# Side-chain swaps in a minibinder against a Methanococcus voltae phosphoesterase

Target phosphoesterase: MSNGSIKESFYKKPIEINDPNIRIGIISDTHIPDRHTCREIDDINECIKEQFSEYVENELKKVDLIIHCGDLTSKEVIEKLNELKSTKYKLILVKGNIDRYDPILSKIDLPQEYEFIVNGLKIGVIHGNTIEPRGDKLKLKYMALEKGWDVLISGHTHIPMIESVEGFDKTIMLLNPGSFTCPRIPLKTFIILDFENNKLNKIELKEVL

Starting minibinder, 73 residues: MEEKEIPLDTDFSGEPRELQEAYFVFLLAVRPFLEKRGKEPLRINVYARGYRFKAVYDAATDEVRIFVEEVER

The binder's first strand pairs with the target strand running from N201 to E207, while its first helix lies against target I159 to S164, I185 and L187. Nothing here was measured: all structures and outcomes are computed predictions.

Each step makes swaps in the running best binder, and only a superior result is carried forward.

## Step 1: A to R at position 48, R to P at position 49

What happens when the end of the first strand changes?

Prediction: The variant is far inferior by the score. Originally, A48 and R49 rest against target L187, and R49 bonds to target P186 and E207. The variant cannot be placed reliably, so its contacts are unknown. Crowding by arginine or backbone restriction by proline could be responsible.

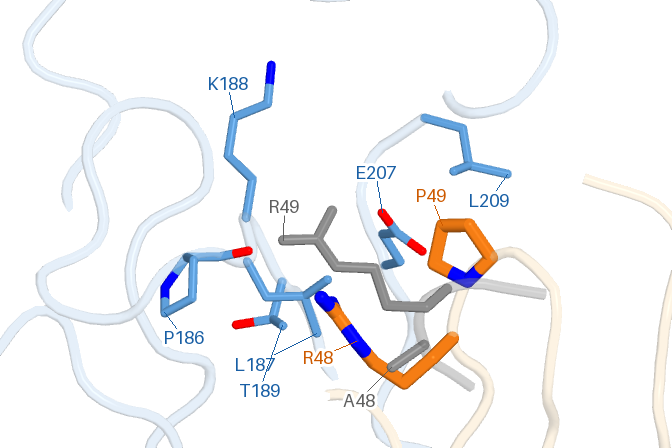
Swaps to R48 and P49 overlaid on the earlier pose near target P186, L187 and E207, with old side chains gray, new ones orange and target residues blue. Throughout, dashed lines are the polar contacts of just the one model drawn; the text follows the consensus of the predictions, so the two can differ.

## Step 2: A to Y at position 29, G to H at position 50

How do rings in the helix and a loop fare?

Prediction: By the score, they leave the design about level. Y29 trades a backbone hydrogen bond with target I162 for packing against target I159, P160 and I185, while H50 finds no lasting partner. Binder F33 gains a contact, but L28 and V30 lose theirs, so the changes may cancel.

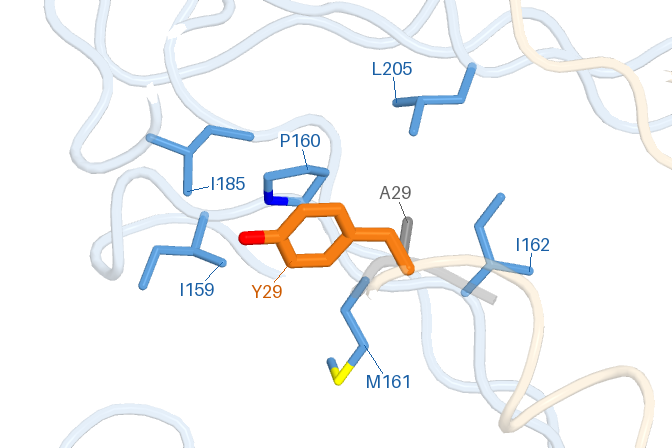
A to Y at position 29, near target I159, P160, I162 and I185.

## Step 3: G to P at position 38

What does proline do in the loop after the helix?

Prediction: This swap is superior by the score and is kept. Like the glycine, P38 only grazes target S164, and it also brushes target T171. Such light contact explains little. Proline limits backbone motion and may hold the loop in a suitable shape.

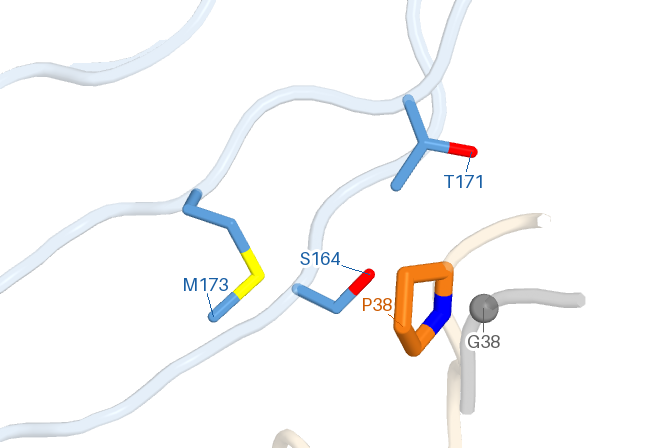
G to P at position 38, beside target S164, T171 and M173.

## Step 4: K to D at position 39, P to S at position 41

How does that loop respond to reversed charge and a serine?

Prediction: Superior by the score, the pair joins the running best. K39 hardly reached target T171, whereas D39 sits against target K170 and T171 and hydrogen-bonds with the latter. Binder K36 also settles against target S164 to E166, although N45 loses its packing with target E204. A short acid plausibly suits a threonine hydroxyl with a lysine nearby. S41 only skims target L200, as proline did, but could contribute through loop shape.

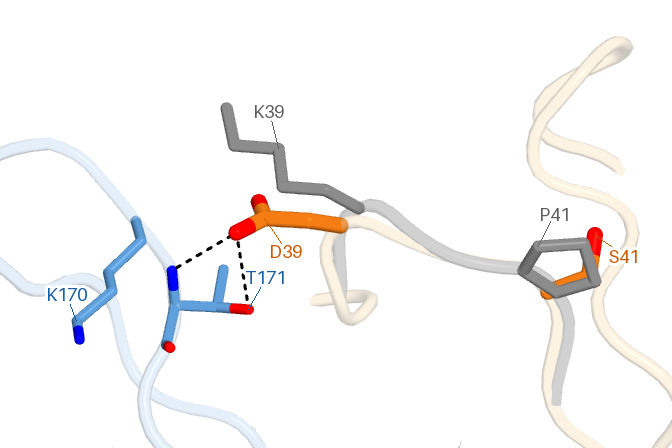
Swaps to D39 and S41, with target K170 and T171.

## Step 5: P to T at position 7, P to G at position 32, R to I at position 43, E to R at position 70

What comes of swaps scattered across the fold?

Prediction: The result is superior by the score, and all four are kept. I43 retains the backbone bonds to target N201 and I203 and still lies against target K202. Isoleucine suits strands and removes a positive charge beside that lysine, which may help. In the helix, G32 largely gives up proline's contact with target E163, while positions 7 and 70 remain without steady partners. Binder P38 gains packing with target M173, and N45 with target E204. No single swap can take the credit.

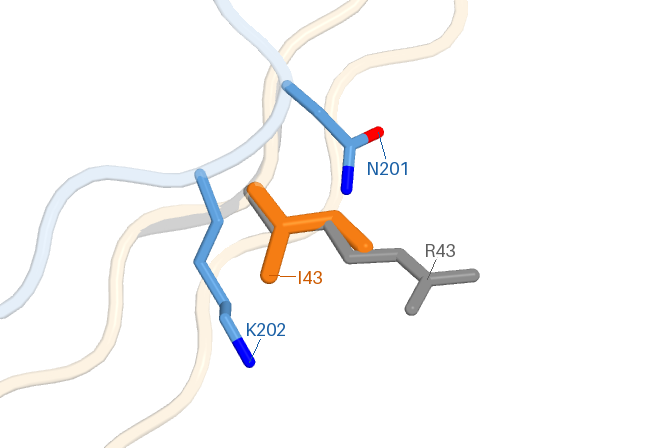
R to I at position 43, beside target N201 and K202.

## Step 6: F to L at position 33, D to N at position 39, I to V at position 43, A to M at position 48

How do three conservative swaps and a longer strand residue compare?

Prediction: They are inferior by the score. N39 and V43 preserve the earlier contacts, and L33 meets target I162. M48 reaches beyond target L187 to T189, L205 and E207, but binder R49 loses its salt bridge to target E207, and P38 leaves target M173. These losses, or the missing charge at 39, may outweigh the added packing.

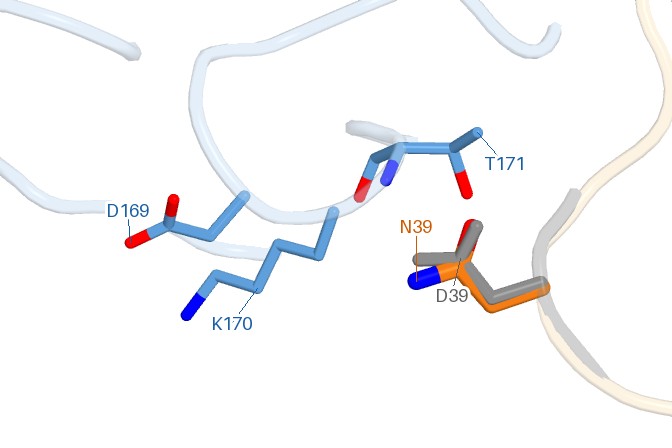
D to N at position 39, near target D169, K170 and T171.

## Step 7: L to E at position 28, D to K at position 39, E to D at position 40, I to E at position 43

What follows from redistributing charge along the interface?

Prediction: The score rates this variant inferior. E28 forms a salt bridge with target K137, but abandons leucine's hydrophobic contacts with target I159 and I185 and approaches the like-charged target E163. K39 loses the hold on target K170 and T171. D40 and E43 retain their predecessors' partners, making positions 28 and 39 the likelier causes.

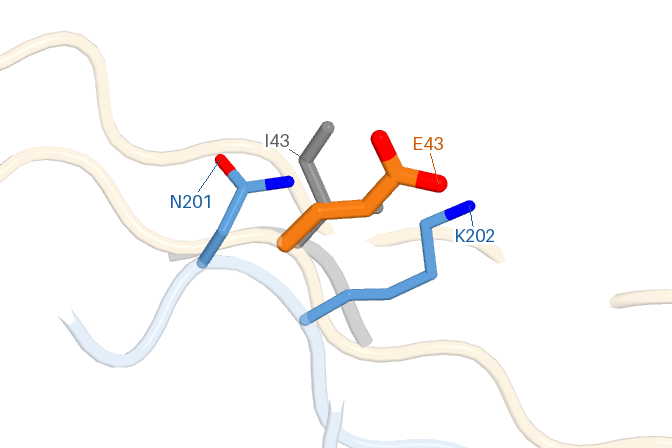
I to E at position 43, beside target N201 and K202.

## Step 8: G to N at position 32, R to Y at position 49

Do an amide in the helix and a ring after the strand matter?

Prediction: The score is essentially unchanged. N32 contacts target E163. Y49 lacks arginine's salt bridge to target E207, but keeps the hydrogen bonds to target P186 and E207 and leans on target L187. Packing may compensate for the lost charge pair.

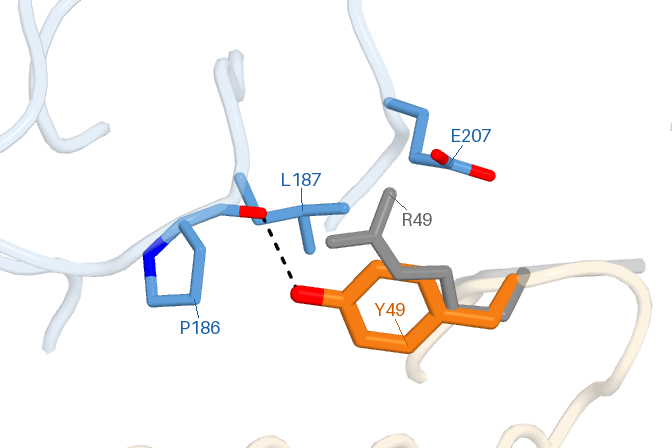
R to Y at position 49, with target P186, L187 and E207.

## Step 9: N to W at position 45, R to Y at position 73

What do aromatics bring to the strand and the chain's end?

Prediction: This design roughly ties by the score. W45 maintains the strand pairing and lies across target K202 and E204, but both it and binder Y47 now lack hydrogen bonds to that glutamate. Y73 stays on target L209 and adds target Y55 and E207, with no evident net benefit.

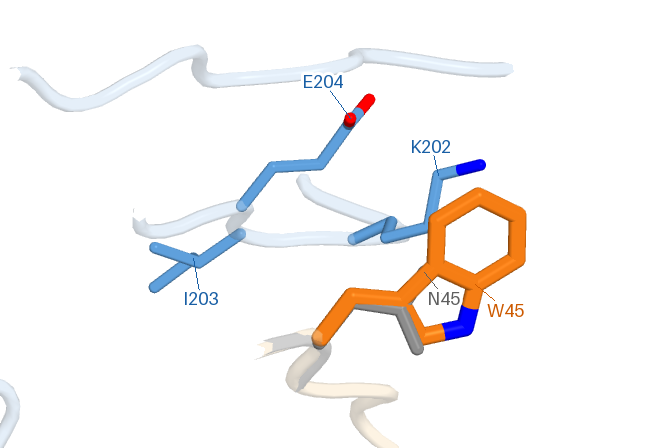
N to W at position 45, near target K202, I203 and E204.

## Step 10: R to K at position 49, R to M at position 73

What is the effect of replacing two loop arginines?

Prediction: Little changes by the score. K49 keeps the hydrogen bonds to target P186 and E207 and meets target L187, though the salt bridge disappears. M73 has only a faint contact with target L209, where arginine packed. Neither arginine appears essential.

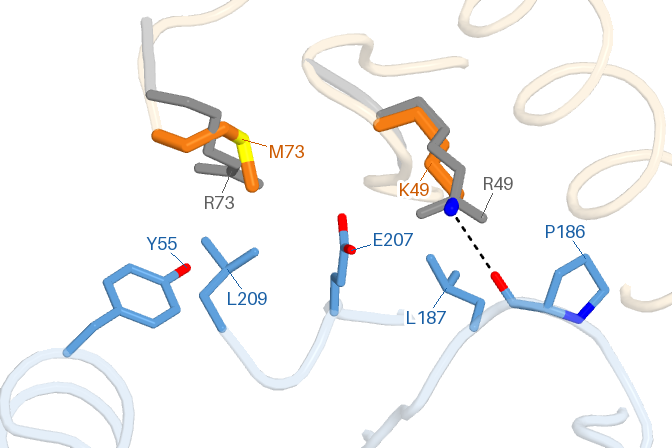
Swaps to K49 and M73, with target P186, L187, E207 and L209.

## Step 11: A to M at position 29, F to R at position 33, P to H at position 38, V to F at position 46

How does the design respond when helix, loop and strand change together?

Prediction: It is far inferior by the score. M29 loses the backbone bond to target I162 and, like F46, presses on target L205. R33 gains a hydrogen bond to target S164, but H38 loses proline's contacts with target S164 and M173, and binder L28 and K36 shed packing. Crowding around target L205, a loosened loop, or both could explain this.

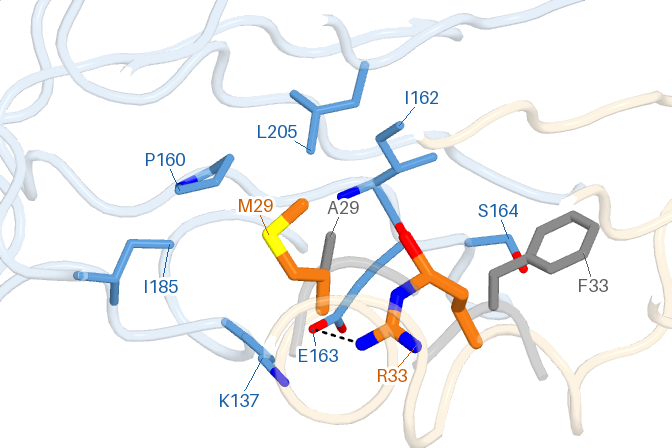
Swaps to M29 and R33, near target I162, S164 and L205.

## Step 12: K to R at position 4, K to N at position 36

How much do these loop lysines matter?

Prediction: The variant is comparable by the score. Position 4 has no stable target contact either way. N36 exchanges lysine's packing along target S164 to E166, and its salt bridge to the latter, for a backbone hydrogen bond with target S164. That salt bridge seems replaceable.

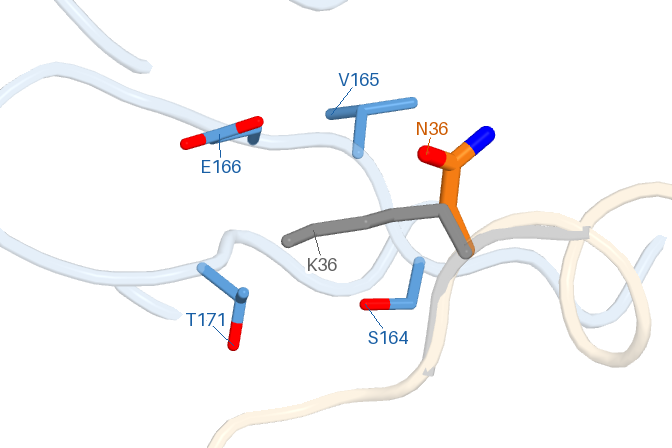
K to N at position 36, beside target S164, V165 and E166.

## Step 13: L to P at position 42, A to E at position 48

What happens when both ends of the first strand change?

Prediction: By the score, the outcome is far inferior. L42 had nestled against target L200, K202 and I203, and A48 against target L187. No dependable arrangement emerges for the variant. Proline may distort the pairing strand, and glutamate may force a charge against a hydrophobic surface.

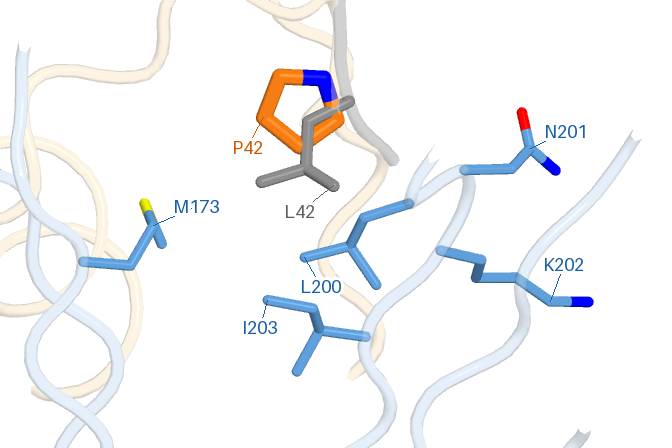
L to P at position 42, overlaid on the earlier pose near target L200, K202 and I203.

## Step 14: A to I at position 29, E to D at position 40

How do a branched helix residue and a shorter loop acid fare?

Prediction: They come out about even by the score. I29 contacts target P160, I162 and L205 but loses alanine's backbone bond, while binder L28 and P38 lose some packing. D40 preserves the salt bridge with target K199. Added bulk at 29 again seems to trade one contact for another.

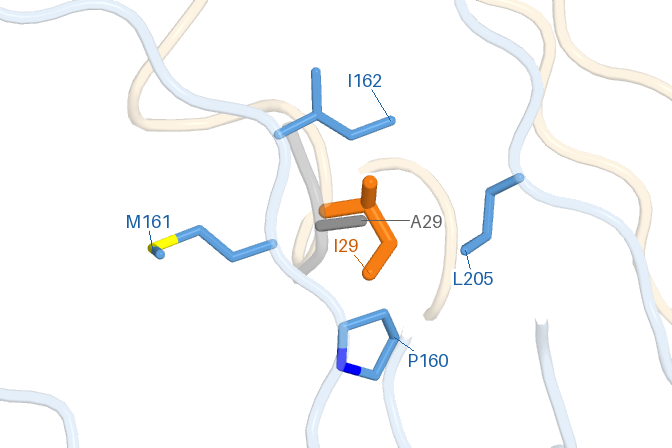
A to I at position 29, near target P160, I162 and L205.

## Step 15: A to Y at position 29, G to S at position 32, D to A at position 39, A to M at position 48

What results from enlarging three side chains and trimming another?

Prediction: The combination proves far inferior by the score. Y29 and S32 make new hydrogen bonds and M48 stays on target L187, but A39 lets go of target K170 and T171. Binder V25 and L28 also lose hydrophobic contacts. Since Y29 is tolerated in step 2, the other swaps or their combination probably matter.

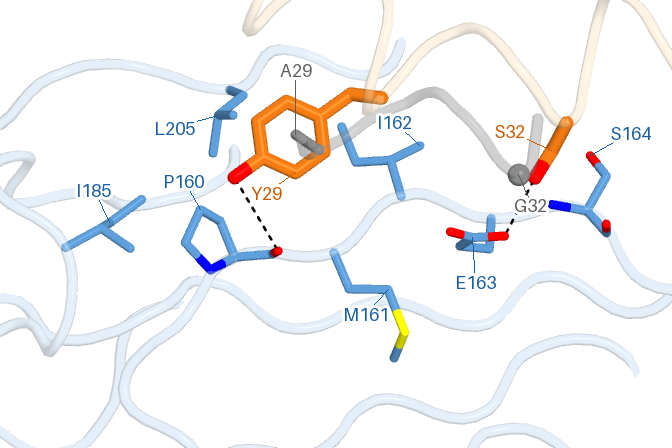
Swaps to Y29 and S32, with target P160, E163, S164 and L205.

## Step 16: N to Y at position 45, R to K at position 49

What do a mid-strand tyrosine and a loop lysine change?

Prediction: The score stays about where it was. Y45 keeps the backbone bonds to target I203 and L205 and covers target K202 and E204, losing asparagine's hydrogen bond to the latter. Binder I43 slips off target K202, and K49 behaves as in step 10. Intact strand pairing may explain the tolerance.

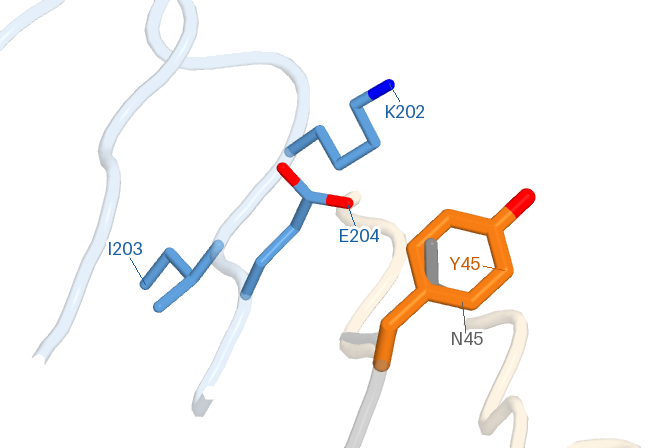
N to Y at position 45, near target K202, I203 and E204.

## The resulting design

The overall best comes from step 5 and is far superior to the start by the score, with a confidently predicted interface. It carries T7, G32, P38, D39, S41, I43 and R70.

Final sequence: MEEKEITLDTDFSGEPRELQEAYFVFLLAVRGFLEKRPDESLIINVYARGYRFKAVYDAATDEVRIFVERVER

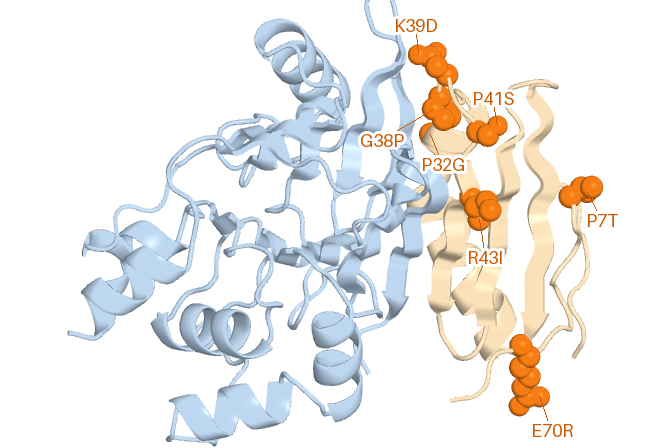
The whole final complex, with the target pale blue, the binder pale orange and side chains that differ from the start as orange spheres.

## What this target wants from a binder

The predictions favor an unbroken strand at binder positions 42 to 48, paired by its backbone with target N201, I203 and L205. Hydrophobic L42, I44 and V46 meet target I203, I162 and L205 respectively, and uncharged I43 sits beside target K202. From the helix, nonpolar V25, L28 and V30 cover target L187, I159, I185 and I162.

In the connecting loop, they favor proline at 38, the only gain traced to a single swap, and probably aspartate at 39, facing target K170 and T171. Positions 36, 45, 49 and 73 accept several kinds of side chain without predicted gain, and extra bulk at 29 brings no advantage.

The predictions argue against proline at 42 or 49, charge at 28, and large or charged replacements for alanine at 48, although each warning rests on combined swaps. They favor keeping helix, loop and strand seated together over adding contacts at any one position.